Researcher: How does an antibody grip a mostly helical surface where leucines and methionines lie among amides and charged groups? It has to cover the greasy parts without leaving the polar ones unpartnered. The target is a LuxR C-terminal-related transcriptional regulator from Lysinibacillus, and the binder is an Fv, with each chain numbered sequentially.

Target: MHEAIRRSKNIKRVAEYERKLLEVQMLIDRVTGDREMQVLNWMLDGYSMRWIGKKMNLSHTHIQNLKSKIVQQMILGNLI

Starting Fv: VH: EVQLVESGGGLVQPGGSLRLSCAASGFTLSLKFMHWVRQAPGKGLEWVAAIFARFGVTYYADSVKGRFTISADTSKNTAYLQMNSLRAEDTAVYYCSRGKNGLILVVWGQGTLVTVSS VL: DIQMTQSPSSLSASVGDRVTITCRASQDISSYLAWYQQKPGKAPKLLIYSADKLESGVPSRFSGSRSGTDFTLTISSLQPEDFATYYCQQAYVLPLTFGQGTKVEIK

Folding the sequences together gives this model.
């Protein structure tokens, strides 16, 4: 009885994680543009925005603008 | 120009194996959903599998689970479908497609025919 | 899984006719529905996404609408090049599922 209830709760928790993972992937999928996707790949690899800016030979302001564009695409790009 | 080109289709006997390729150009596939969709002769569209390459996360239709494996090689910008234990009902044109907002199939290849027959 | 029920399975119409194709989802999918056109021997082509948004390059005679779980594709004035099979697809969850298709034949 308790074992069946415990398995049911674990199955529900796994399903919730799988749904969240799908949602994250869909947010990332919204990002367009070669520069934006390259920046996002480096962020996902764990590089700092400062490192990325130096790698691309871009000013601090420029790289922060790219970051903002990536975030905006994720938030606003779903049906526009 | 964004393009997808499938290859690797052919004639194979039941129980055999085949590997399909989907070469992408004009975009980097790593941060996109890539899908395989099939269409049996004279029939409708059936979704087969998806991958989100950056995370290596895969999804399968129940009809192919355990027999087919979707994968991607980001260095070659190519997705693959390894098809094992093929059955007659797997006979179809196989399309690869890129998602828009993940699950809307915006770019399609030309398709590659897989025929499973004795 | 979400079942998509599409109707009619086929129809015949004349050039200039208004054509309506419907698709019903077995559960709520919000507006996450796409319409595709497929011509013989060709890959499907996206027409409508998000239930009512026209994909770039698609003629304005195509439109989509939603009422709850009922979705409609309308061709306002059928042209000879619109001879094709049309599919709806829910884009809400995996596995993706398609309607059975509607074959449009021009008289």

Modeller: All the structures and changes in binding here come from prediction, not measurement. I label binder residues VH or VL, and unlabelled ones belong to the target. Each mutant is compared with the baseline, the best design so far.

Researcher: What happens with VH Ser30 to Arg plus VL Tyr49 to Phe?

Modeller: The pair comes out ahead in the prediction and becomes the baseline. VH Ser30, in CDR-H1, hydrogen-bonds to Asn41, whereas Arg only grazes it, and VH Leu31 loses its own contact there. In the VL framework, Tyr49 has no stable partner, but Phe rests against Ile80. Dropping the hydroxyl may suit that nonpolar neighbor, though neither substitution can be credited alone.

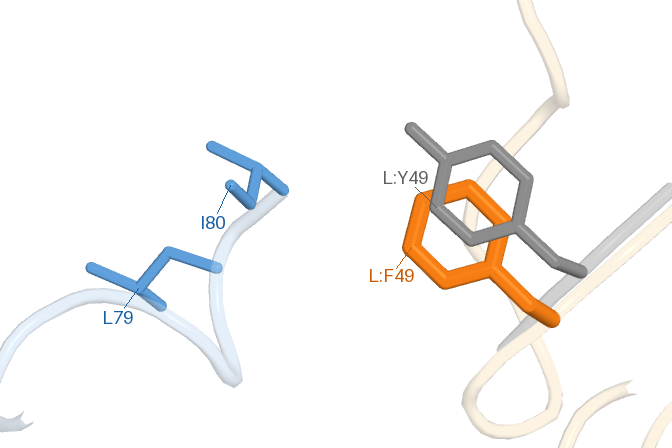
VL Tyr49 to Phe near Leu79 and Ile80, with the old side chain gray, the new one orange and target residues blue. Each close-up shows one of several predicted models, with close polar atoms joined by dashes; the description keeps to bonds found in a majority of the models.

Researcher: And VH Phe52 to Leu?

Modeller: It is computed to be strongly unfavorable. This CDR-H2 ring lies against Gln25 and Ile28, and with Leu the complex has no reliable placement. Leucine is also hydrophobic, so the ring's size or flat face probably matters.

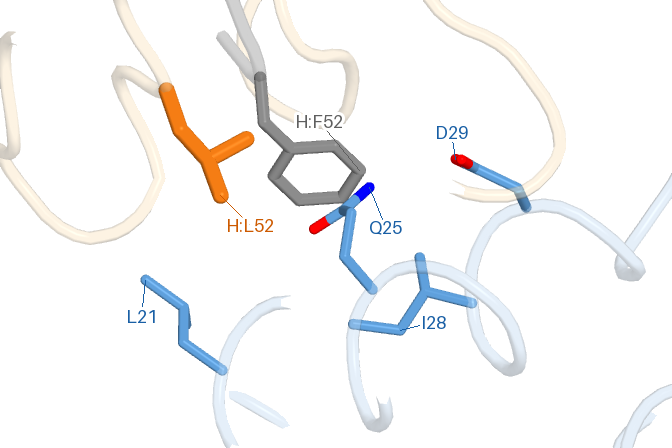
VH Phe52 to Leu beside Leu21, Gln25, Ile28 and Asp29.

Researcher: What about VL Tyr92 to Leu?

Modeller: The prediction is about level, so the baseline stays. The CDR-L3 tyrosine leans on Arg19 and makes a backbone hydrogen bond to it. Leu merely brushes Arg19 and Leu22, while VH Leu31 regains contact with Asn41. The Arg19 contact seems dispensable, or its loss is offset.

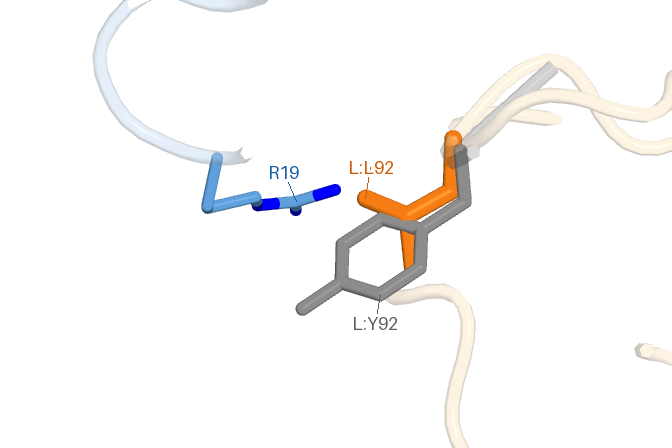
VL Tyr92 to Leu next to Arg19.

Researcher: Suppose we combine VH Tyr59 to His with VH Asn101 to Asp.

Modeller: That mutant falls far behind in the prediction. In CDR-H2, the shorter His loses the tyrosine's hydrogen bond to Gln25. In CDR-H3, Asp keeps the backbone bond to Asp29 and forms a salt bridge with Arg30, but gives up the asparagine's packing against Arg30 and Gly77 and its bond to the Gly77 backbone. Either substitution could be responsible, and the new salt bridge does not rescue the pair.

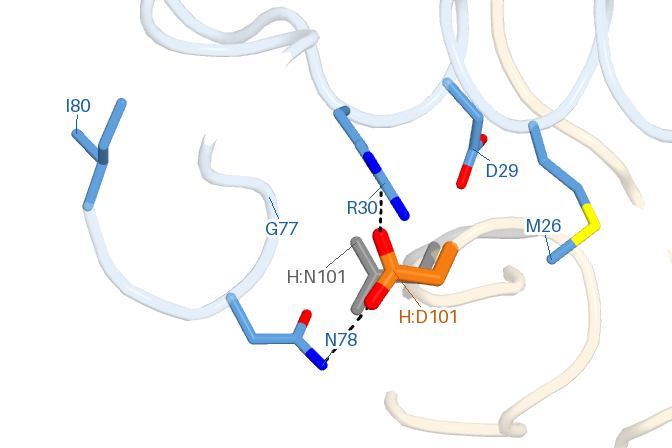
VH Asn101 to Asp among Met26, Asp29, Arg30, Gly77, Asn78 and Ile80.

Researcher: How does VH Phe33 to His fare?

Modeller: It is computed to be very unfavorable. From CDR-H1, Phe covers Leu22, Gln25, Met26 and Asp29, while its backbone bonds to Asp29. With His, the binding arrangement becomes uncertain. A smaller, polar ring is presumably a poor cover for leucine and methionine.

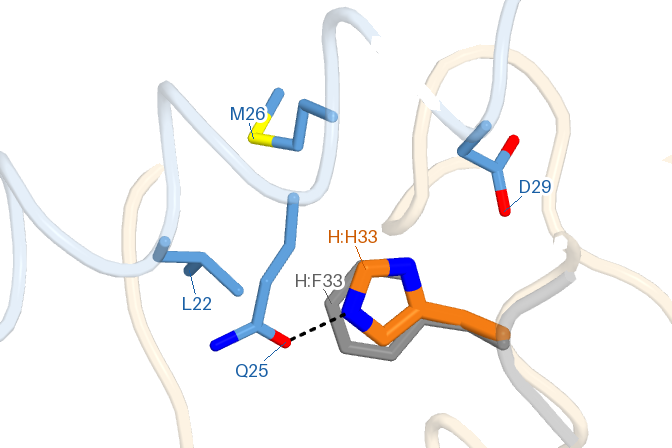
VH Phe33 to His facing Leu22, Gln25, Met26 and Asp29.

Researcher: And VH Leu103 to Val?

Modeller: Val comes out well behind in the prediction. The CDR-H3 leucine nestles against Leu22 and Met26, whereas Val scarcely reaches Met26. Being one carbon shorter, it likely leaves this hydrophobic patch underfilled.

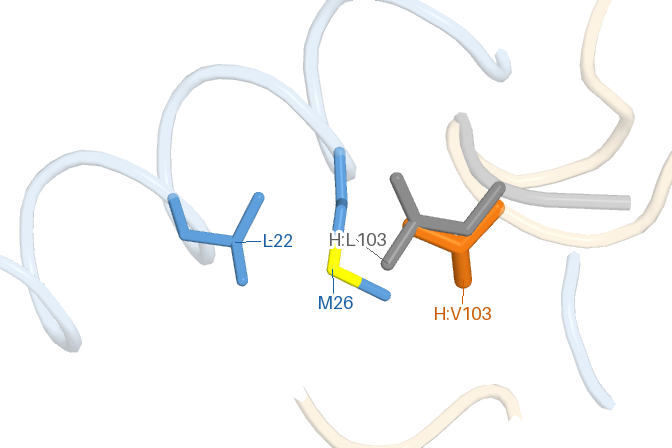
VH Leu103 to Val near Leu22 and Met26.

Researcher: What of VH Leu31 to Arg with VL Leu94 to Asp?

Modeller: Together they are computed to be highly unfavorable, and no dependable complex emerges. VH Leu31 sits against Ile28, Met37 and Leu40, and VL Leu94, in CDR-L3, lightly touches Leu22. Both substitutions bring charge toward nonpolar surface, a plausible cost that I cannot divide between them.

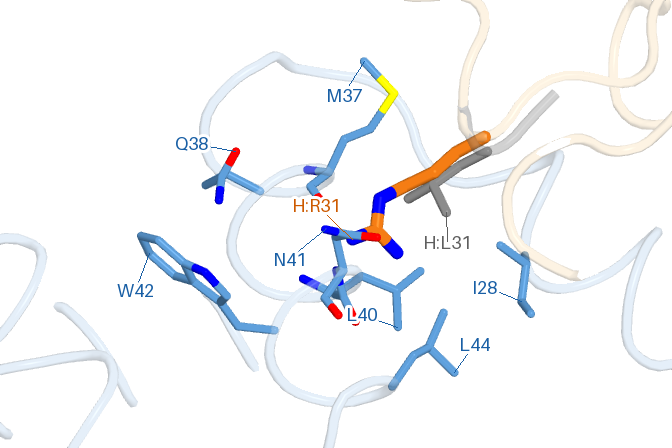
VH Leu31 to Arg, overlaid on the earlier pose, near Ile28, Met37, Leu40 and Asn41.

Researcher: How about VH Phe52 to Asn?

Modeller: The prediction puts it far behind, again without a trustworthy pose. A small amide could in principle pair with Gln25, but offers Ile28 little. Alongside the Leu result, this suggests that the position needs a broad ring.

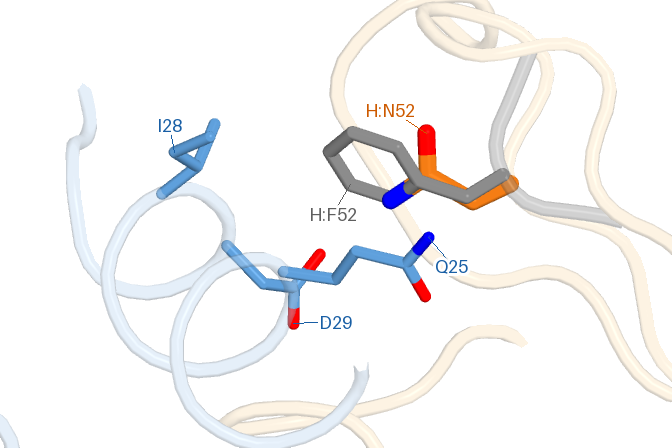
VH Phe52 to Asn beside Gln25, Ile28 and Asp29.

Researcher: And VH Leu31 to Gly with VH Gly102 to Ser?

Modeller: This combination is computed to be heavily unfavorable, and its docking is unresolved. Gly removes the side chain covering Ile28, Met37 and Leu40. Ser adds one in CDR-H3 where the backbone bonds to Asp29, possibly crowding it. Either could account for the loss.

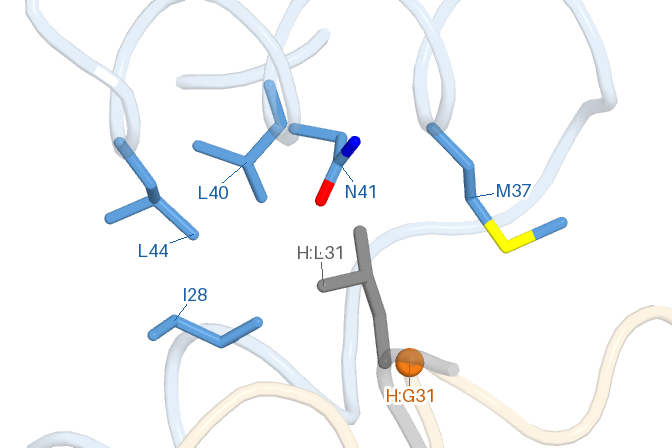
VH Leu31 to Gly, overlaid on the earlier pose, near Ile28, Met37, Leu40, Asn41 and Leu44.

Researcher: What does VH Arg54 to Gly do?

Modeller: It lands far behind in the prediction, with no convincing placement. The CDR-H2 arginine hydrogen-bonds to Asn41, lies along Leu44 and forms a salt bridge with Asp45. Its long stem and charged tip suit that mixed surface, and Gly supplies neither.

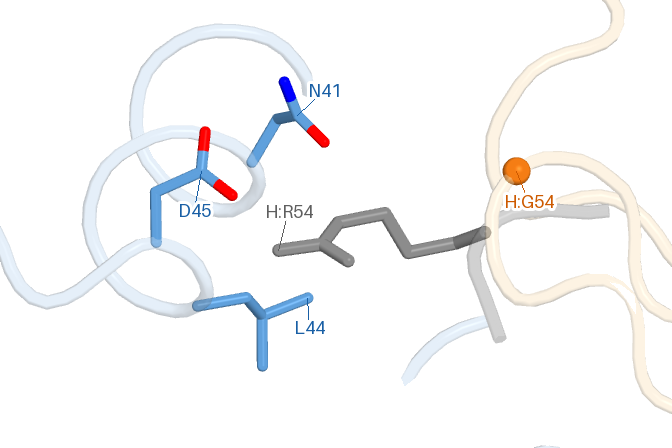
VH Arg54 to Gly, overlaid on the earlier pose, by Asn41, Leu44 and Asp45.

Researcher: And VH Asn101 to Gly?

Modeller: That is computed to be favorable, and the baseline now carries it along with VH Arg30 and VL Phe49. The backbone bond to Asp29 remains, while the contacts with Arg30 and Gly77 disappear. Lost contacts do not explain a gain, but glycine may let the loop settle with less strain.

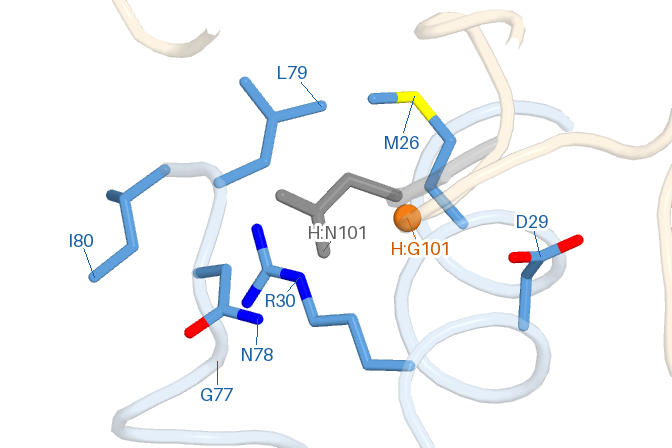
VH Asn101 to Gly among Met26, Asp29, Arg30, Gly77 and Asn78.

Researcher: What about VH Phe33 to Arg?

Modeller: Arg comes out a long way behind in the prediction. It makes a hydrogen bond to Gln25 and a salt bridge with Asp29, but in a different pose and without the ring's packing against Leu22 and Met26. As with His, polarity seems a poor exchange for that cover.

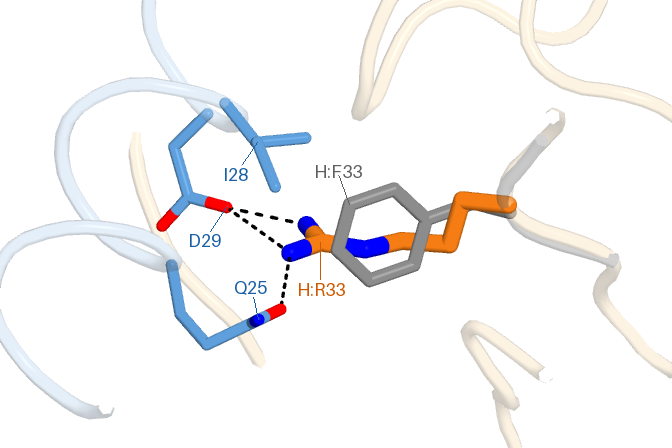
VH Phe33 to Arg, with the old binder overlaid on the new pose, near Gln25, Ile28 and Asp29.

Researcher: Take VH Phe33 to Ile together with VH Ile104 to Thr.

Modeller: The pair is computed to be sharply unfavorable, and the binder's position is left in doubt. Ile stays nonpolar but lacks the ring that spans Leu22 to Asp29. VH Ile104 has no persistent target contact, yet Thr could disturb CDR-H3, so the ring's loss is not necessarily the whole cause.

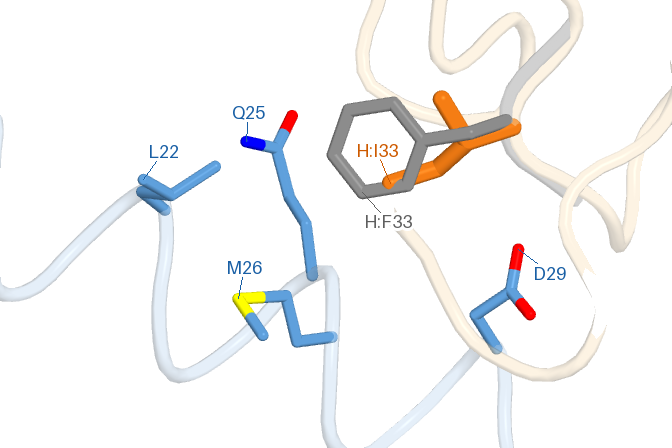
VH Phe33 to Ile, overlaid on the earlier pose, facing Leu22, Gln25, Met26 and Asp29.

Researcher: And VH Tyr59 to Arg with VL Tyr32 to Leu?

Modeller: They finish far behind in the prediction, without a credible complex. The substitutions remove the hydroxyl that bonds to Gln25 and a CDR-L1 ring with no lasting target contact. Both mutants that replace VH Tyr59 do badly, which hints that it matters, but each carries another substitution.

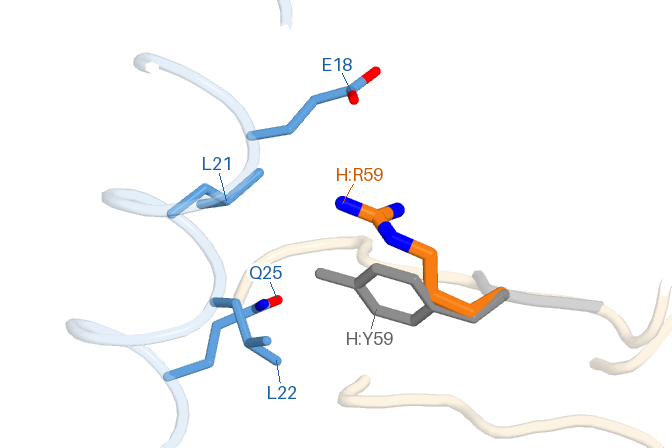
VH Tyr59 to Arg, overlaid on the earlier pose, near Glu18, Leu21, Leu22 and Gln25.

Researcher: How does VH Val57 to Ile compare?

Modeller: It is computed to be roughly neutral and is not kept. In CDR-H2, Val touches Leu21 and Gln25. Ile retains only Leu21, while VH Lys32 gains packing against Asp29. Either branched hydrophobic side chain appears adequate.

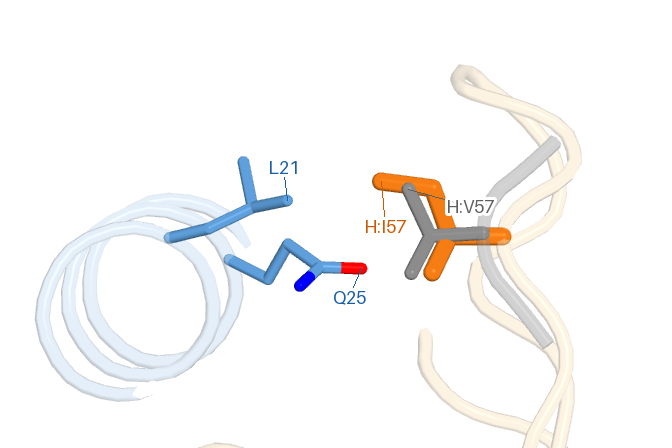
VH Val57 to Ile beside Leu21 and Gln25.

Researcher: And VL Ser50 to Gly?

Modeller: It comes out about even in the prediction, leaving the baseline unchanged. The CDR-L2 serine hydrogen-bonds to the Asn78 backbone, and Gly makes no regular contact. That bond to a target loop may be worth little more than the bonds to water it replaces.

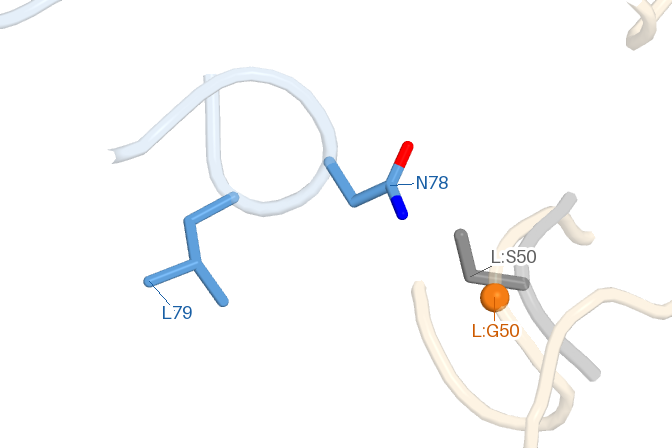
VL Ser50 to Gly near Asn78 and Leu79.

Researcher: Which design is best overall?

Modeller: The one with VH Ser30 to Arg, VH Asn101 to Gly and VL Tyr49 to Phe. It comes out ahead of the start in the prediction, with a confidently modelled interface in which VL Phe49 now lies against Asn78.

Its sequence: VH: EVQLVESGGGLVQPGGSLRLSCAASGFTLRLKFMHWVRQAPGKGLEWVAAIFARFGVTYYADSVKGRFTISADTSKNTAYLQMNSLRAEDTAVYYCSRGKGGLILVVWGQGTLVTVSS VL: DIQMTQSPSSLSASVGDRVTITCRASQDISSYLAWYQQKPGKAPKLLIFSADKLESGVPSRFSGSRSGTDFTLTISSLQPEDFATYYCQQAYVLPLTFGQGTKVEIK

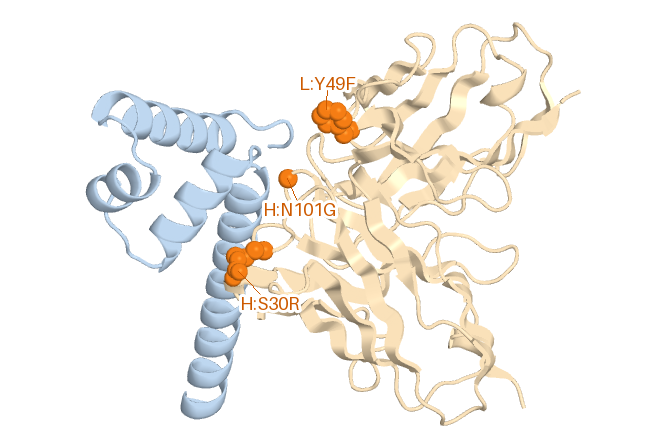
The whole final complex, with the target pale blue, the binder pale orange and side chains that differ from the start as orange spheres.

Researcher: So what does this target want from a binder?

Modeller: The predictions favor hydrophobic cover of the helix from Leu22 to Ile28, with phenylalanines at VH 33 and 52 and leucine's reach at VH 103. They also favor VH Arg54 across Asn41, Leu44 and Asp45, and glycine over asparagine at VH 101, where the backbone meets Asp29. VH Leu31, Tyr59 and Gly102 look worth keeping, though they change only in paired substitutions. VH Lys32, bonding to the Asp29 and Val31 backbone, and VH Phe55, against Gln25 and Ile28, take part but are untested. VH 57, VL 50 and VL 92 tolerate the alternatives tried. The predictions argue against shrinking the central hydrophobic side chains or trading them for polar ones, even when a salt bridge results.